Engineer: The target is a quercetin 2,3-dioxygenase C-terminal cupin domain-containing protein: MPDEAGITPGYEQLEIDHELLAGGLVPVASGMPDYADHSAIRIKNKYAAMHVARLQPGQAPITLPDAPFLHVFVARGEASMEGVGILAEGDAVRLSGGGGQQMTTGAGAEIIVWEMHATIAG

The starting nanobody is: QVQLVESGGGSVQAGGSLRLSCAASGNTSRLRVRGWFRQAPGKEREGVAALLPINGVTYYADSVKGRFTVSLDNAKNTVYLQMNSLKPEDTALYYCAASESIFGLRGGNPDEYTYWGQGTQVTVSA

Here is the predicted structure of the unmutated complex.
Amino acid sequence: MPDEAGITPGYEQLEIDHELLAGGLVPVASGMPDYADHSAIRIKNKYAAMHVARLQPGQAPITLPDAPFLHVFVARGEASMEGVGILAEGDAVRLSGGGGQQMTTGAGAEIIVWEMHATIAG
Amino acid sequence: QVQLVESGGGSVQAGGSLRLSCAASGNTSRLRVRGWFRQAPGKEREGVAALLPINGVTYYADSVKGRFTVSLDNAKNTVYLQMNSLKPEDTALYYCAASESIFGLRGGNPDEYTYWGQGTQVTVSA
Repeated sequence: MPDEAGITPGYEQLEIDHELLAGGLVPVASGMPDYADHSAIRIKNKYAAMHVARLQPGQAPITLPDAPFLHVFVARGEASMEGVGILAEGDAVRLSGGGGQQMTTGAGAEIIVWEMHATIAG
Repeated sequence: QVQLVESGGGSVQAGGSLRLSCAASGNTSRLRVRGWFRQAPGKEREGVAALLPINGVTYYADSVKGRFTVSLDNAKNTVYLQMNSLKPEDTALYYCAASESIFGLRGGNPDEYTYWGQGTQVTVSA
């Protein structure tokens, strides 16, 4: 009875659910082709993506995207960023030449991370 | 505490337009998402549009993309829903809502929203 041994859809769903349970960054708005086929909202800027994360106490650190420019906003709660320190609700940080920094939380946080892959003329 | 007050509902013929308004008052500094939901008779409440005030990013349900536009007037703390090219299937009780979580933006999930208006009726006749 070979049809009883079929692969179930649960394997792929479990991997996706594990990322969500781990509180990782989720791309939600982008003009970048790399994010076109997920539930991300399309925007006109082809060099930018907005990610969100719900950080939970005790979770493993998340790693910021590898991009020349990052903007991190703490929308709720409190987070700690490698090399920067504690970010309170409402704080924002701009990083140039960034990527790979880790973020944690003690009591929980919601964060928005913009990555931008074009030179920002100031 | 946050209070949301809708206005602008009414009756219109198919192809017409309406603009809904949602004024927010109270301690609004922690609101992260402003959204619109609707509920037709016998159906579950569904997300229509949402806006993230910090940067203006918007979400629209597939059924309203290109016809509806959500916008925010920060000075008045008021969110608008401009509804164009209205269809009979847009007939519903429309609710504005607000969330303290940025995850209110994802898919218009009503469970992420804490504050709700009383609703305003939109009726679109054939």

Analyst: The structures and the direction of every binding change are computed predictions, none confirmed by measurement.

Engineer: The first mutation is L52→I in CDR2, numbering each chain sequentially. The leucine rests against target M50. What happens?

Analyst: The design is predicted to bind more weakly, so the starting sequence remains the current lead. No reliable binding pose emerges, leaving the cause unclear.

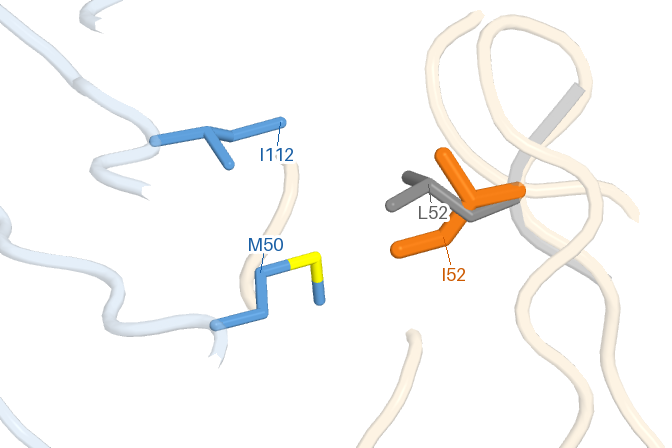
L52→I overlaid on the earlier pose near target M50 and I112, with the old side chain gray, the new one orange and target residues blue. Dashes in these pictures mark polar contacts in a single prediction; the text follows the consensus of the predictions, so the two can differ.

Engineer: What about L105→I in CDR3, where the leucine contacts target I41?

Analyst: It is expected to be a stronger binder and becomes the current lead. I105 only grazes target V28 and I41, but the pose shifts and binder E100 gains a backbone hydrogen bond to target R76. Branching near the backbone may seat the loop better.

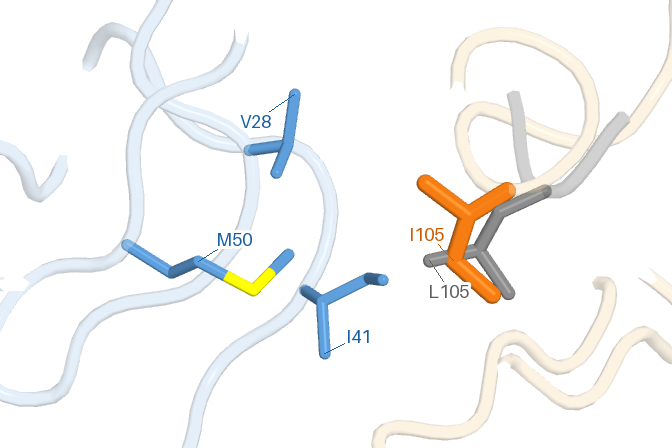
L105→I beside target V28, I41 and M50.

Engineer: S101 in CDR3 hydrogen-bonds to target R54 and E110. How does S101→A fare?

Analyst: That design is predicted to bind far more weakly and is dropped. It cannot be placed reliably on the target, probably because alanine lacks the hydroxyl for those bonds.

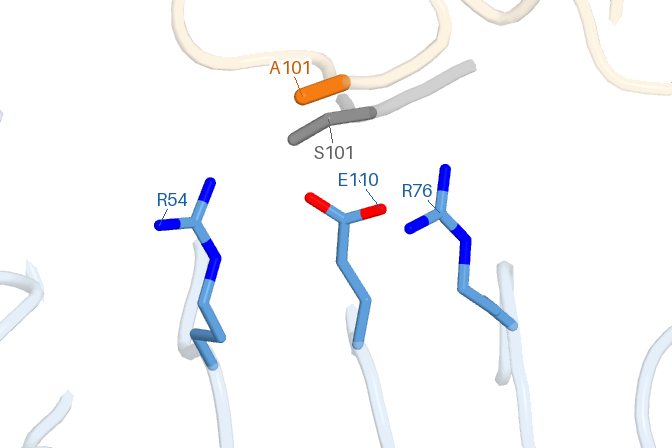
S101→A with target R54, R76 and E110.

Engineer: And I54→V in CDR2? The isoleucine lies against target F73.

Analyst: This one is predicted to bind more tightly and is carried forward. Valine keeps the F73 contact with one less carbon. It may fit more comfortably, though the contacts don't explain the gain.

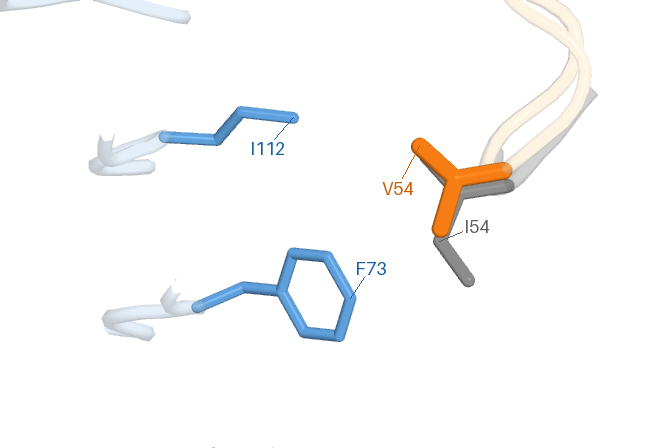
I54→V near target F73 and I112.

Engineer: Next is R106→I in CDR3, replacing an arginine that leans on target V28.

Analyst: The design is expected to be a stronger binder, so I106 joins the current lead. It still meets V28, and a nonpolar side chain plausibly suits that greasy surface better than a charge that needs water around it.

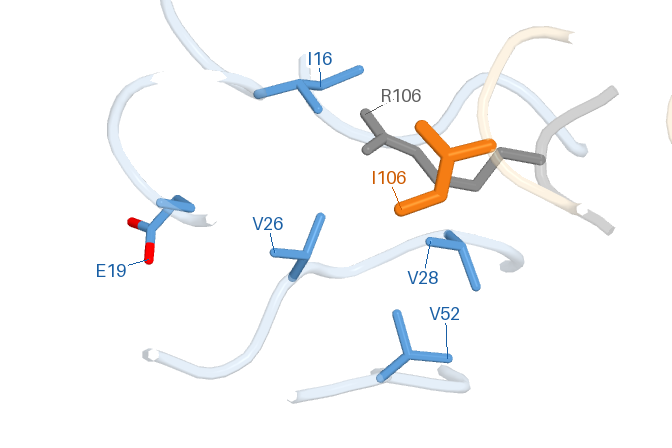
R106→I among target I16, E19, V26, V28 and V52.

Engineer: In CDR1, R32 hydrogen-bonds to the backbone of target A75 and forms a salt bridge with target E89. What does R32→M do?

Analyst: Predicted binding is about the same, and R32 stays. Methionine gives up both polar links and settles against A75, so nonpolar contact may offset the loss.

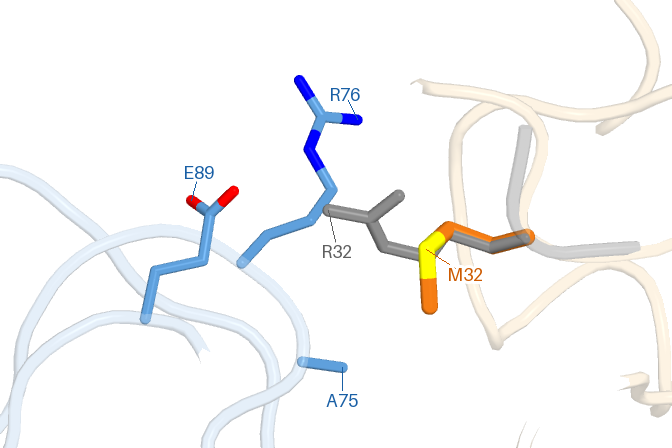
R32→M beside target A75, R76 and E89.

Engineer: Binder E112, in CDR3, makes a salt bridge with target R54. What about E112→L?

Analyst: It is expected to bind about as tightly and is not adopted. Leucine finds no lasting contact with the target, which suggests the bridge adds little, as is common when water competes for the charges.

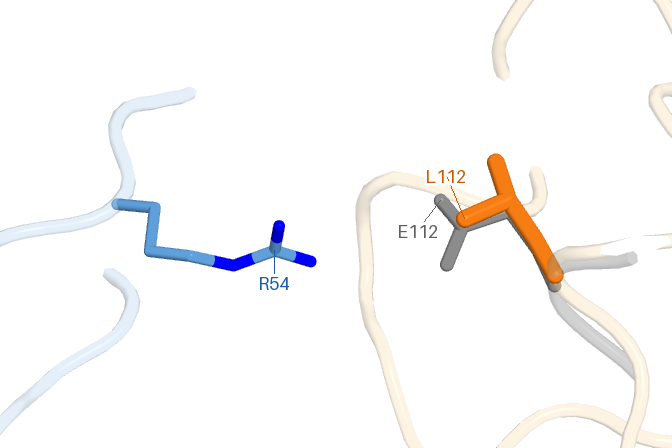
E112→L with target R54.

Engineer: N55→A changes a CDR2 residue that just brushes target M50, I112 and W114. How does it compare?

Analyst: Predicted to bind more tightly, it becomes the current lead. Alanine brushes the same residues, while binder I105 gains packing against target V28 and binder L52 eases off target M50. Removing a polar amide from a hydrophobic patch may be what helps.

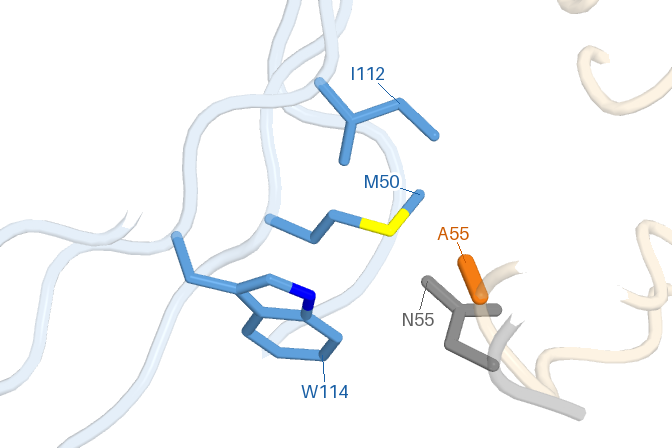
N55→A near target M50, I112 and W114.

Engineer: Binder I105 now sits against target V28 and I41. What follows from I105→V?

Analyst: Predicted binding is essentially unchanged, and the current lead keeps I105. Valine only skims both residues, so close packing here may matter less than a branched, nonpolar shape.

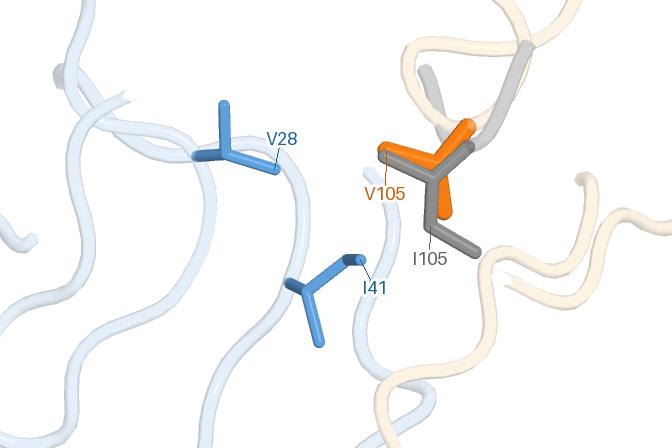
I105→V beside target V28 and I41.

Engineer: How about S101→I, at the serine that bonds to target R54 and E110?

Analyst: This is expected to be a much weaker binder, so serine stays. The design has no dependable pose. Isoleucine's side chain cannot hydrogen-bond, and its bulk probably fits poorly between two charged residues.

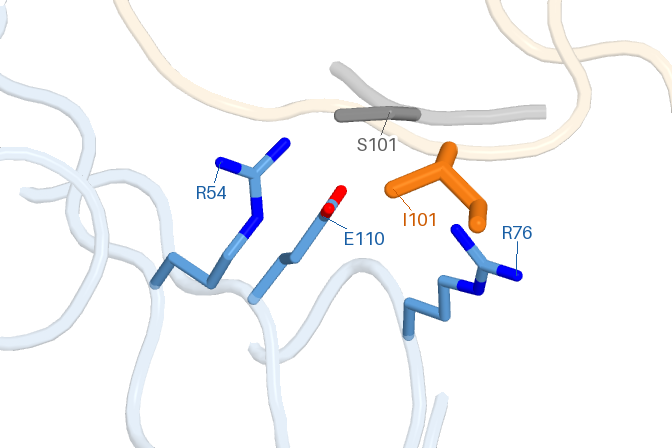
S101→I overlaid on the earlier pose, with target R54, R76 and E110.

Engineer: Binder V54 contacts target F73. What does V54→F give?

Analyst: The design is predicted to bind more weakly and is set aside. The ring reaches target F73 and I112, and binder V57 picks up target A29. However, binder E100 loses its backbone bond to target R76, and binder I105 loses its packing on target V28. Extra bulk in CDR2 may unsettle CDR3.

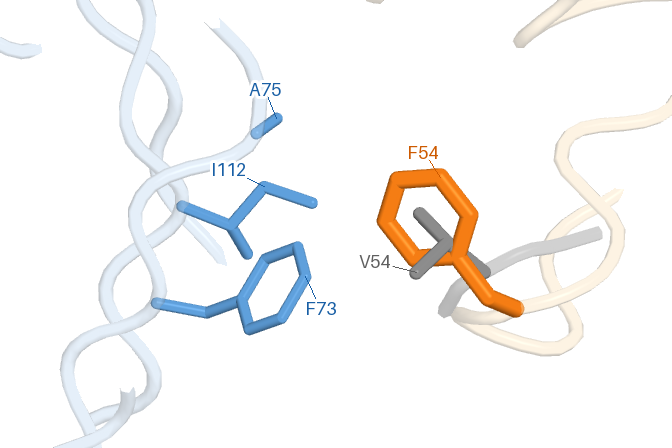
V54→F near target F73, A75 and I112.

Engineer: Y59 in CDR2 lies on target A40 and I41. And with Y59→L?

Analyst: A weaker binder is expected, so Y59 stays. Leucine contacts target T8 and I41, the pose moves, and binder A55 meets target M50. The broad tyrosine ring may hold an orientation that leucine cannot.

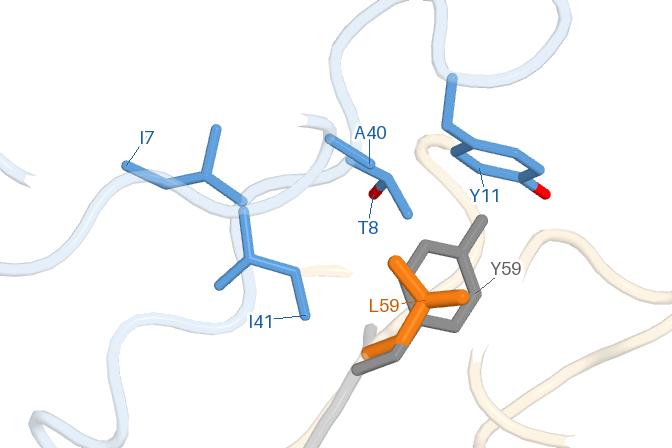
Y59→L among target I7, T8, Y11, A40 and I41.

Engineer: In the current lead, L52 only lightly touches target M50 and I112. What does L52→I do in this setting?

Analyst: Again it is predicted to bind more weakly, and leucine is retained. Isoleucine just grazes M50. Binder R32, V57 and F103 gain contacts with target A75, A29 and E110 respectively, but V57 leaves target I41 and binder E100 loses its backbone bond to target R76. Leucine's shape may matter for positioning its neighbours.

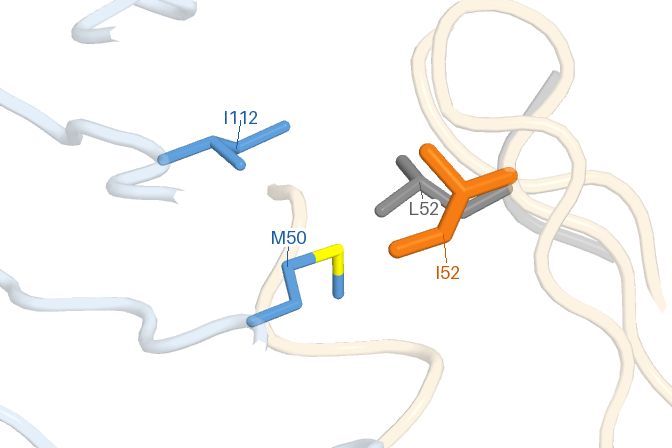
L52→I beside target M50 and I112.

Engineer: R30 in CDR1 sits close to target R76, another positive charge. How does R30→S come out?

Analyst: It is expected to be a comparable binder and is not carried forward. Serine makes no persistent target contact, and binder I106 loses a contact with target I16. Either the repulsion is mild or that loss cancels the relief.

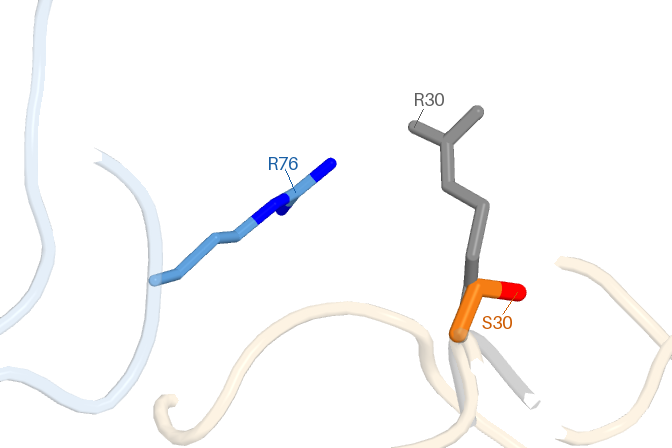
R30→S with target R76.

Engineer: F103 in CDR3 nestles against target V52, A53 and R54. What about F103→N?

Analyst: The design is predicted to bind much more weakly and is discarded. No trustworthy pose is found. A small polar amide probably cannot replace the ring's wide hydrophobic surface.

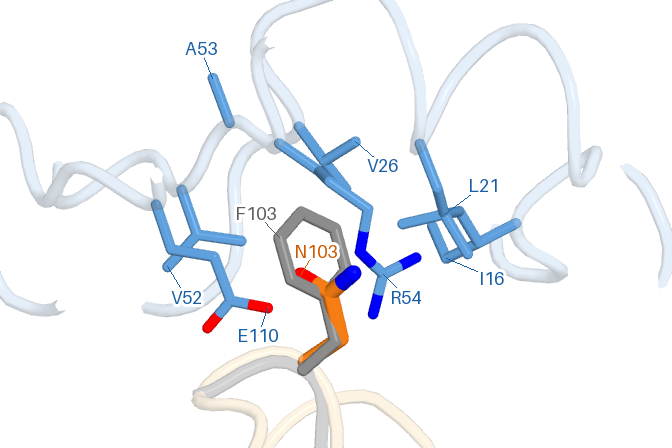
F103→N overlaid on the earlier pose, with target residues including V52, A53 and R54.

Engineer: S101→E puts an acid where serine hydrogen-bonds to target R54 and E110. What is the result?

Analyst: It is expected to be a far weaker binder, so the current lead stands. Glutamate forms a salt bridge with R54 but presses against the similarly charged E110. The pose shifts, and binder I105 and I106 lose target V28 and I16 respectively. Together with the alanine and isoleucine results, this suggests a need for a small group that can both donate and accept hydrogen bonds.

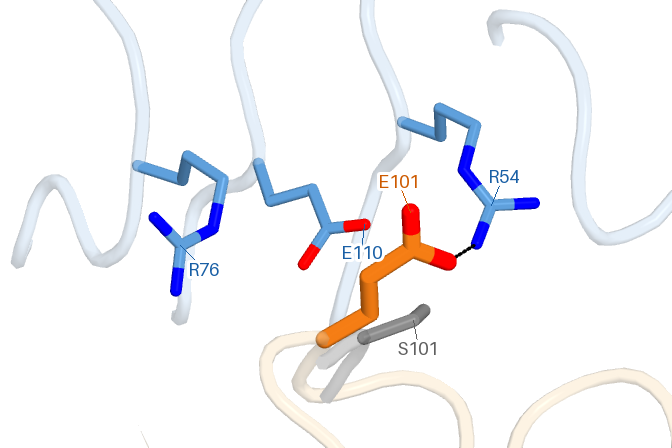
S101→E near target R54, R76 and E110.

Engineer: And I105→T, where isoleucine contacts target V28 and I41?

Analyst: That design is predicted to bind far more weakly and is not kept. Threonine holds no stable contact and the pose moves. Binder R32 loses its salt bridge to target E89, binder E100 its backbone bond to target R76, and binder I102 its contact with target A75. Since similarly shaped valine is tolerated, the hydroxyl's polarity is the likely cause.

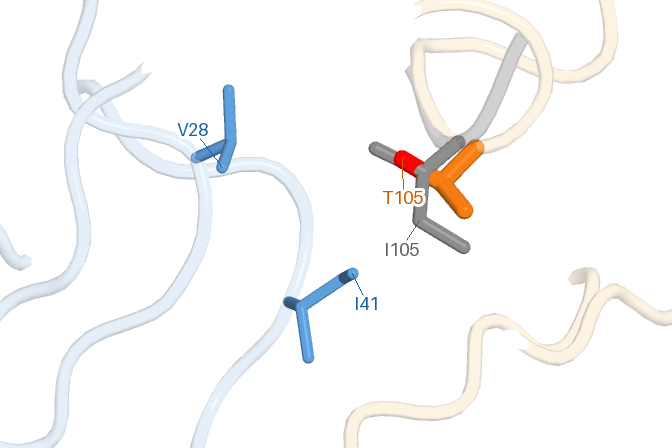
I105→T beside target V28 and I41.

Engineer: Which design is best overall?

Analyst: I54→V/N55→A/L105→I/R106→I, which is predicted to bind far more tightly than the start, with a confidently modelled interface. Its sequence is: QVQLVESGGGSVQAGGSLRLSCAASGNTSRLRVRGWFRQAPGKEREGVAALLPVAGVTYYADSVKGRFTVSLDNAKNTVYLQMNSLKPEDTALYYCAASESIFGIIGGNPDEYTYWGQGTQVTVSA

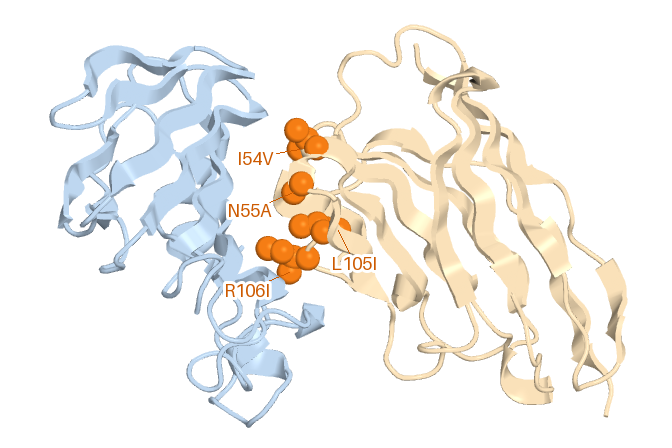
The final complex, with the target pale blue, the binder pale orange and the side chains that differ from the start as orange spheres.

Engineer: What does this target want from a binder?

Analyst: The predictions favor a CDR3 that pairs a precise polar contact with hydrophobic packing. That means serine at 101 for target R54 and E110, phenylalanine at 103 over target V52, A53 and R54, isoleucine or valine at 105 by target V28 and I41, and isoleucine at 106 against target I16, V26 and V28. Binder I102 also packs broadly, though no mutation tests it.

In CDR2 they favor leucine at 52, compact nonpolar residues at 54 and 55, and tyrosine at 59. The binder's charges at 30, 32 and 112 each appear replaceable. The predictions argue against replacing S101, putting polar side chains at 103 or 105, or adding a bulky ring at 54.